Side-Chain Changes in a Minibinder Against a Universal Stress Protein

The target is a universal stress protein from Hyphomicrobiales, and the sequence shown may be one domain of it.

Target sequence: MYKHILLPTDGSDLSKAAVKHGIELAKTIGARVTALVVSTPLNSLVVDPSVVSSALDQYKALVAEQTAKYLDNVRNNALKAGVECSALCIEHDKPYEAIVDTAKKQGCDLVVMASHGLRGVSAILGSETLKVLTHTSVPILVYR

Starting sequence of the binder, a 64-residue minibinder: MTIIDIYRDKPEPGLRIAEIVASNGEEWEFFARTEEDMDKFINTLVGILREKGIDFKIYVYEFR

The structures and the direction of each binding change were computed, and neither was confirmed by measurement.

The first variant was Phe30Trp + Phe31Met, in the binder's second strand. It is predicted to bind far worse than the starting sequence, which stayed the parent sequence. In the parent, Phe30 packed on Pro139, Ile140 and Leu141 of the target, while Phe31 packed on Leu133 and Val142 and paired backbone to backbone with Ile140. Neither new side chain could be placed with confidence, so the model does not show what replaced these contacts. The larger Trp may not have fitted where Phe did, but the two mutations were not separated.

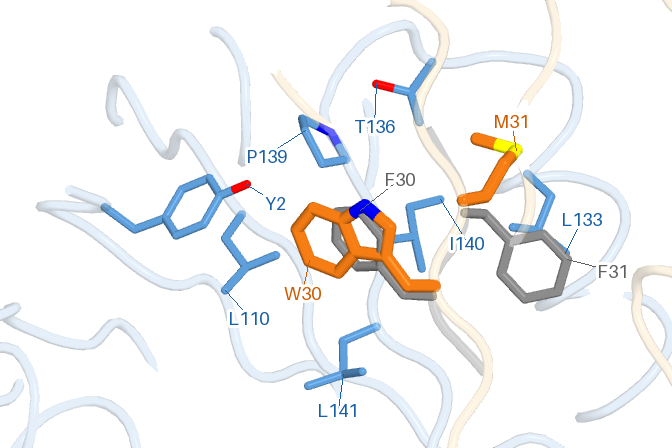
Close-up of Phe30Trp + Phe31Met, with the old side chains in gray, the new ones in orange, and target residues Tyr2, Leu110, Leu133, Thr136, Pro139, Ile140 and Leu141 in blue. In every panel, a dashed line is a polar contact in that particular model; only those that persist from model to model count as bonds in the text.

The next variant, Met1Pro + Trp28Met, combined a change in the loop at the start of the chain with one in the second strand. Its predicted binding is stronger, and it became the parent sequence. Residue 1 had no steady contact with the target before or after. Trp28 had packed on His21, Leu141, Val142 and Tyr143; Met28 kept only Leu141 and Tyr143. Nearby, Glu27 lost its salt bridge with Arg144, and Glu29 no longer packed on that residue. The contacts alone do not explain the gain, since most of the changes are losses. Met is smaller and more flexible than Trp, and may have settled more easily on this nonpolar patch.

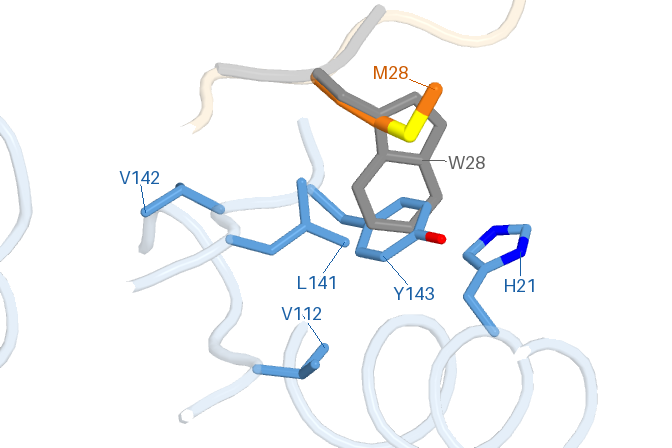
Close-up of Trp28Met, with target residues His21, Val112, Leu141, Val142 and Tyr143.

Met28Ala + Glu29Leu then altered neighboring residues in the same strand. This variant is predicted to bind worse, and the parent sequence was kept. Ala28 still touched Tyr143 but lost Leu141, as might be expected of so short a side chain. Leu29 kept the backbone pairing with Val142 but, having no charge, could not keep the salt bridge Glu29 had made with Arg144. Glu27 formed a salt bridge with Arg144 instead, which did not make up the difference. How much each mutation cost is unknown.

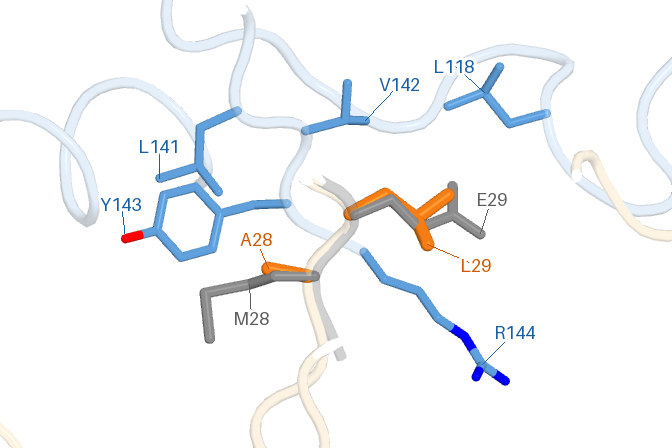
Close-up of Met28Ala + Glu29Leu, with target residues Leu118, Leu141, Val142, Tyr143 and Arg144.

Pro1Lys + Phe31Leu paired the first loop with the second strand again. The two mutations together are predicted to weaken binding, and they were not carried forward. Lys1 made only a glancing contact with Ala123 and Leu125. Leu31 kept its backbone pairing with Ile140 and its packing on Leu133, but the packing on Ile140 and Val142 was gone. Elsewhere, Ile3 gained contact with Leu133, Ile6 with Leu125, and Phe30 with Leu110. A likely reason for the net loss is that Leu, smaller than Phe and not aromatic, covered less of the nonpolar surface.

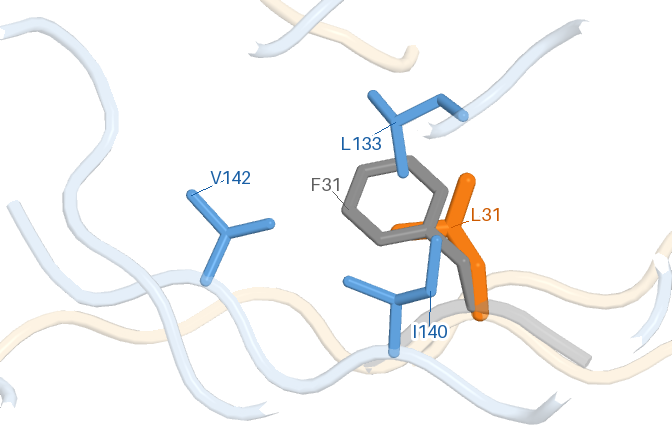
Close-up of Phe31Leu, with target residues Leu133, Ile140 and Val142.

Arg33Trp + Asp37Asn + Lys40Arg + Phe41Leu changed the loop after the second strand and the start of the second helix. The result is computed to be highly unfavorable, and the parent sequence stayed in place. In the parent, the Arg33 side chain hydrogen-bonded to the backbone of Leu133 and packed on Ser137; Asp37 packed on Pro139, Lys40 on Met1 and Tyr2, and Phe41 on Tyr2 and Leu141. None of the replacements had a reliable modelled position. Trp cannot carry the positive charge of Arg, but with so many changes at once no single one can be blamed.

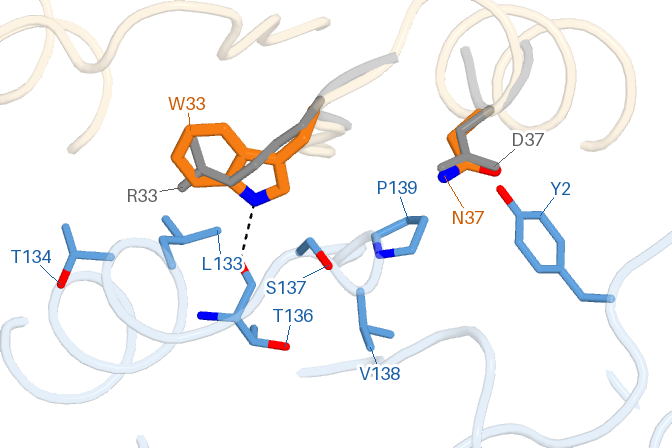
Close-up of Arg33Trp + Asp37Asn, with target residues Tyr2, Leu133, Thr134, Thr136, Ser137, Val138 and Pro139.

Phe41Val tested one position in the second helix by itself. It is expected to be a far weaker binder, so Phe41 was retained. Phe41 had packed on both Tyr2 and Leu141, whereas Val41 reached only Tyr2. Glu29 gained packing on Arg144, yet this did not rescue the variant. Because nothing else was mutated, the loss belongs to this position, and the smaller side chain probably left the contact with Leu141 unfilled.

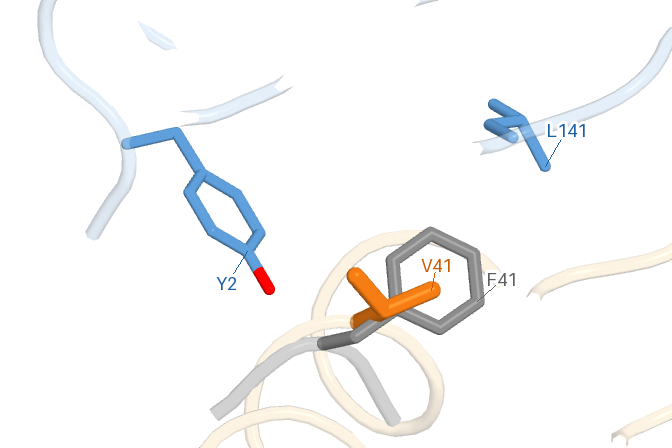
Close-up of Phe41Val, with target residues Tyr2 and Leu141.

Thr44Ile was another single mutation, one turn further along the same helix. It is predicted to strengthen binding and became part of the parent sequence. Thr44 had only grazed Met1 and Ile29; Ile44 packed firmly on Met1 and Tyr2. The backbone of Asp37 also gained a hydrogen bond to Tyr2. The likely reason is that Ile offers more nonpolar surface than Thr to a largely nonpolar neighborhood.

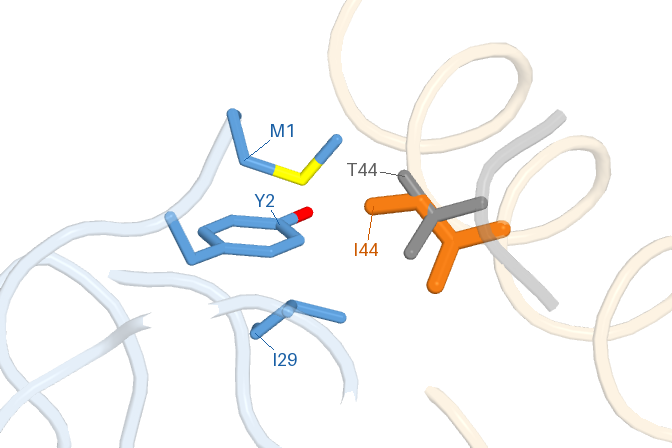
Close-up of Thr44Ile, with target residues Met1, Tyr2 and Ile29.

Ile44Trp returned to that position with a much larger side chain. The variant is predicted to bind far worse, and Ile44 was kept. Trp44 packed on Met1, Leu25, Thr28 and Ile29, but no longer on Tyr2. Around it, Phe30 lost its packing on Ile140, Lys40 lost Tyr2, and the backbone hydrogen bond from Asp37 to Tyr2 disappeared. The bulk of Trp probably disturbed its neighbors, at a cost its own new contacts did not repay.

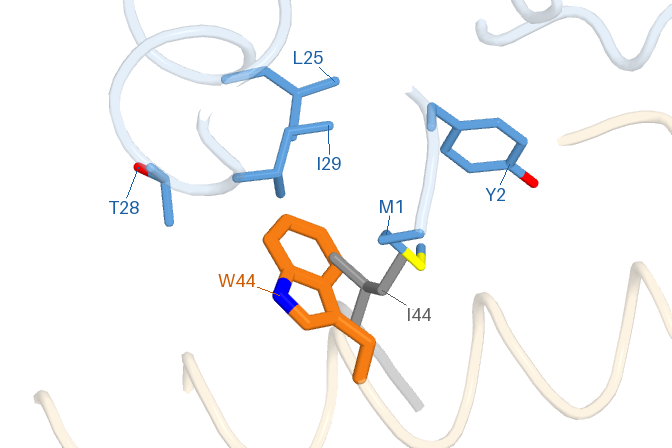
Close-up of Ile44Trp, with target residues Met1, Tyr2, Leu25, Thr28 and Ile29.

Leu15Met + Ala32Val + Arg33Ile + Lys40His spread its changes over two strands, a loop and the second helix. Predicted binding is far weaker, and the parent sequence was unchanged. Leu15 and Ala32 had no steady contact with the target. The Arg33 side chain hydrogen-bonded to the backbone of Leu133 and Thr136 and packed on Ser137, while Lys40 packed on Tyr2. The new side chains could not be positioned with confidence. Ile33 has no polar group with which to replace the hydrogen bonds of Arg33, a plausible part of the loss, though the other mutations may also have contributed.

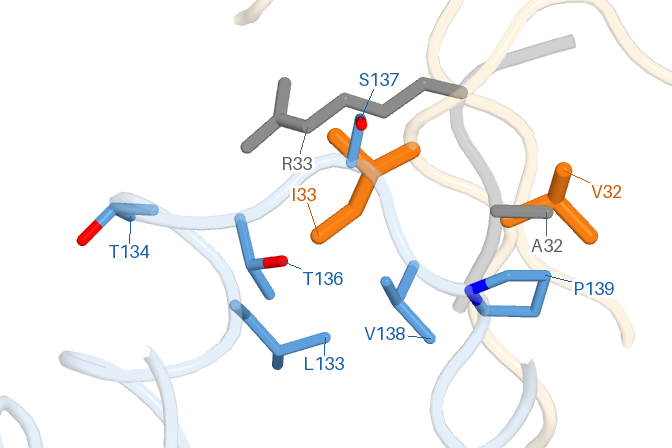
Close-up of Ala32Val + Arg33Ile, with target residues Leu133, Thr134, Thr136, Ser137, Val138 and Pro139.

Thr2Arg + Ile3Tyr changed the first loop and the start of the first helix, where neither original residue held a steady contact. Predicted binding is about the same, and the mutations were not adopted. Tyr3 packed on Ser115, Thr129, Leu130 and Leu133, and its side chain hydrogen-bonded to the backbone of Ser115. Arg2 only brushed Arg144. Those two side chains carry like charges, which may have offset some of what Tyr3 gained.

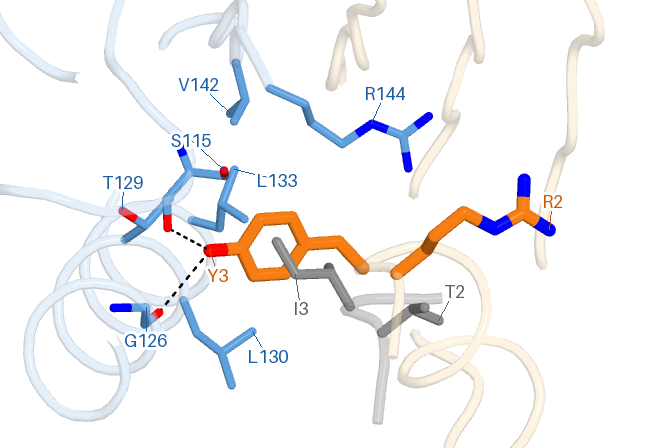
Close-up of Thr2Arg + Ile3Tyr, with target residues Ser115, Gly126, Thr129, Leu130, Leu133, Val142 and Arg144.

Glu27Tyr + Phe30Tyr + Ala32Tyr + Lys40Leu placed three tyrosines in the second strand and a Leu in the second helix. The combination is computed to be unfavorable, and the parent sequence was kept. Tyr27 kept its backbone pairing with Arg144, packed on Arg119, Gly120 and Arg144, and hydrogen-bonded through its side chain to the backbone of Gly120. Tyr30 gained a hydrogen bond to Tyr2 but lost its packing on Ile140. Tyr32 only skimmed Pro139, and Leu40 packed on Met1 and Tyr2. Thr2 and Ile3 also gained contacts, with Ser122 and Val121. One possible cost is the polar hydroxyl of Tyr30 in a mostly nonpolar setting, but the mutations were not tested apart.

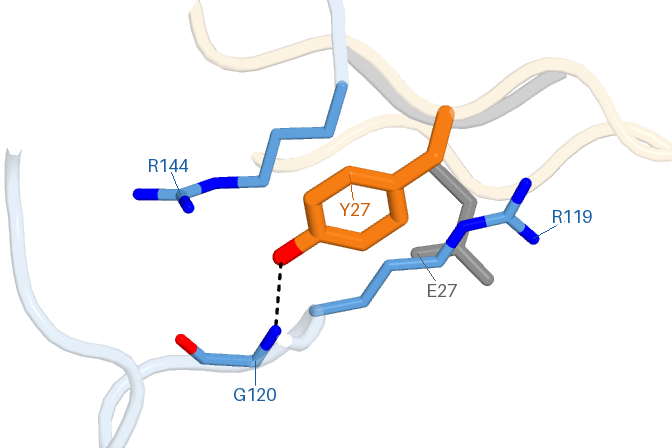
Close-up of Glu27Tyr, with target residues Arg119, Gly120 and Arg144.

Ile44Thr + Tyr59Phe restored the starting residue at position 44 and altered the third strand. It is expected to be a weaker binder, so Ile44 and Tyr59 remained. Thr44 again made only slight contact with Met1 and Ile29, and the backbone hydrogen bond from Asp37 to Tyr2 was lost. Residue 59 had no steady target contact in either form. The result agrees with the single mutation Thr44Ile, in which the more nonpolar side chain was favored.

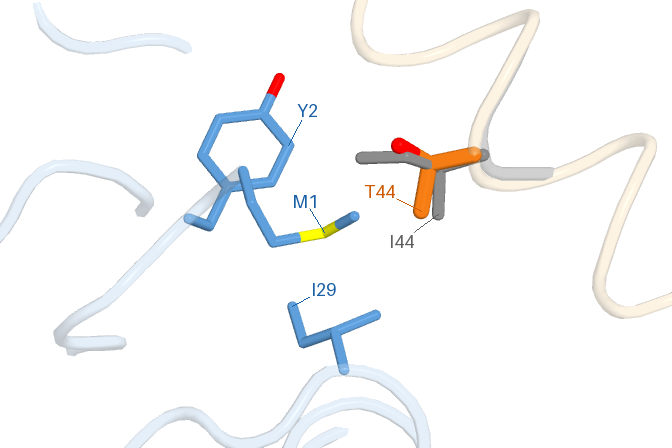
Close-up of Ile44Thr, with target residues Met1, Tyr2 and Ile29.

Ile3Tyr + Tyr7Leu + Glu12Ile + Arg16Tyr reworked the first helix, the loop after it and the first strand. Together the mutations are predicted to strengthen binding, and all of them entered the parent sequence. Tyr3 this time made only light contact with Ser115 and Arg144. Leu7 lost the packing Tyr7 had made on Leu130, and residue 16 had no steady contact before or after. Glu12 had barely met Thr134, whereas Ile12 packed on Leu133 and Thr134. Lys40 gained packing on Met1, while Asp37 lost its backbone hydrogen bond to Tyr2. The nonpolar match between Ile12 and Leu133 is a reasonable source of the gain, but not a proven one.

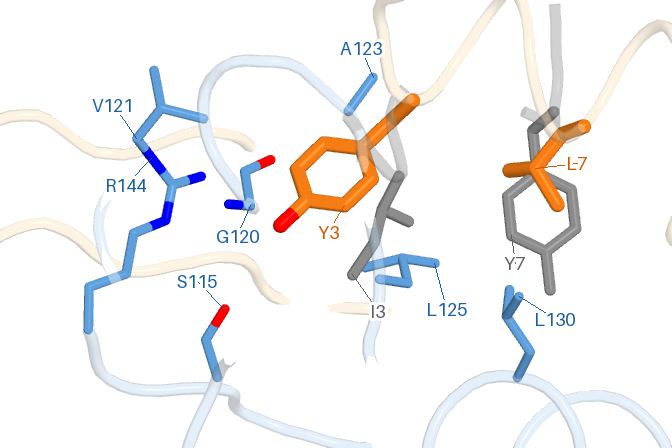
Close-up of Ile3Tyr + Tyr7Leu, with target residues Ser115, Gly120, Val121, Ala123, Leu125, Leu130 and Arg144.

Leu7Phe + Ile12Leu + Glu26Ala + Met28Arg revisited the first helix, the loop and the second strand. Predicted binding is essentially unchanged, and the parent sequence was retained. The binder shifted on the target, which makes individual contacts harder to interpret. Phe7, Leu12 and Ala26 had no steady contact, and Arg28 kept Tyr143 but not Leu141. Glu27 lost its packing on Arg144, Glu29 its salt bridge with the same residue, and Phe31 exchanged Ile140 for Ile124. The contacts do not explain why these losses left the prediction level.

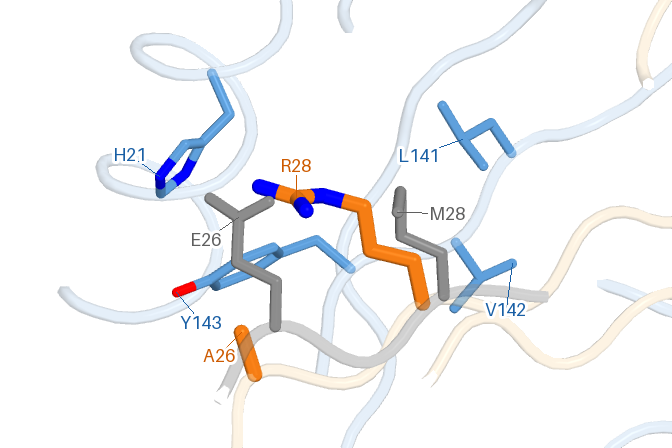
Close-up of Glu26Ala + Met28Arg, with target residues His21, Leu141, Val142 and Tyr143.

Glu26Lys + Met28Lys + Phe30Tyr + Phe41Trp changed the second strand and the second helix together. This variant is predicted to bind far worse, and none of it was carried forward. Before the change, Glu26 barely touched His21, Met28 packed on Leu141 and Tyr143, Phe30 on Pro139, Ile140 and Leu141, and Phe41 on Tyr2 and Leu141. No replacement had a dependable modelled position. Trp is bulkier than the Phe it replaced at position 41 and may have fitted poorly, but the shares of the four mutations cannot be told apart.

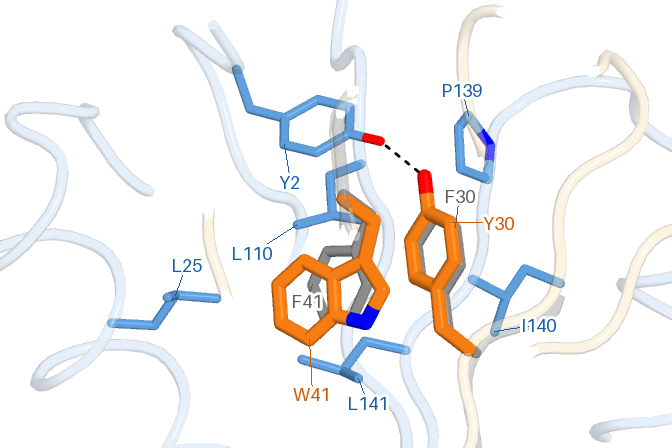
Close-up of Phe30Tyr + Phe41Trp, with target residues Tyr2, Leu25, Leu110, Pro139, Ile140 and Leu141.

Ile17Ala + Glu26Val paired a change in the first strand with one in the second. It is predicted to bind better and replaced the parent sequence. Residue 17 had no steady target contact in either form. Glu26 had only grazed His21, while Val26 packed on Tyr143. Tyr3 gained packing on Ser115 and Val142, and the Arg33 side chain hydrogen-bonded to the backbone of Thr134, although Phe31 lost its packing on Ile140. Exchanging a charged side chain for a nonpolar one beside the aromatic Tyr143 may have helped, but Ile17Ala was not tested separately.

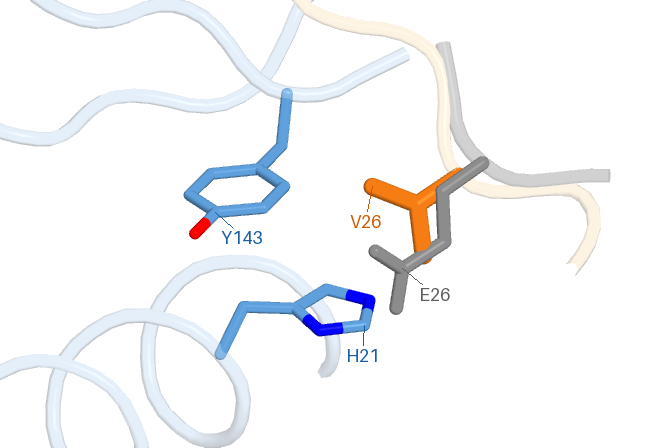
Close-up of Glu26Val, with target residues His21 and Tyr143.

That last variant is the overall best, and it is predicted to bind far better than the starting sequence.

Final sequence of the binder: PTYIDILRDKPIPGLYAAEIVASNGVEMEFFARTEEDMDKFINILVGILREKGIDFKIYVYEFR

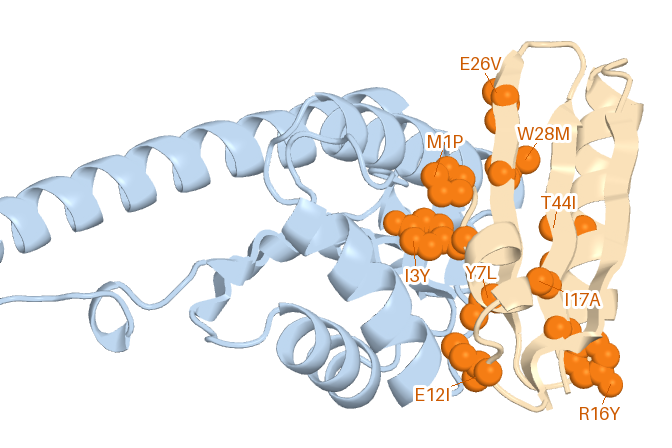
The whole final complex, with the target in pale blue, the binder in pale orange, and the side chains that differ from the start shown as orange spheres.

For this target, the predictions favor a binder whose second strand lies along target residues 140 to 144 and whose second helix covers Met1 and Tyr2. The clearest evidence comes from the helix. Position 41 wants Phe: Val alone was far worse, and Leu and Trp appeared only in groups that also did far worse. Position 44 wants a mid-sized nonpolar side chain: Ile surpassed Thr, and Trp was far too costly.

In the strand, Phe is favored at positions 30 and 31, facing Pro139, Ile140 and Leu141 and facing Leu133 and Val142. Every replacement there came in a losing variant, though never alone. Met at position 28 and Val at position 26 suit the area around Tyr143, again with the doubt that each arrived with another mutation. Position 28 is not strictly nonpolar, since Arg was tolerated in one group. Salt bridges to Arg144 seem helpful at most, because predicted binding improved even when one was lost.

Arg33 is worth keeping for its side-chain hydrogen bonds to the backbone of Leu133, Thr134 and Thr136; both variants that removed it were far worse, but each carried other changes. Tyr3 and Ile12 add contacts at the other edge, with less certain value. The predictions advise against shrinking Phe41, crowding position 44, or giving up the aromatic pair at 30 and 31, and they show that more contacts around one new side chain need not mean stronger predicted binding.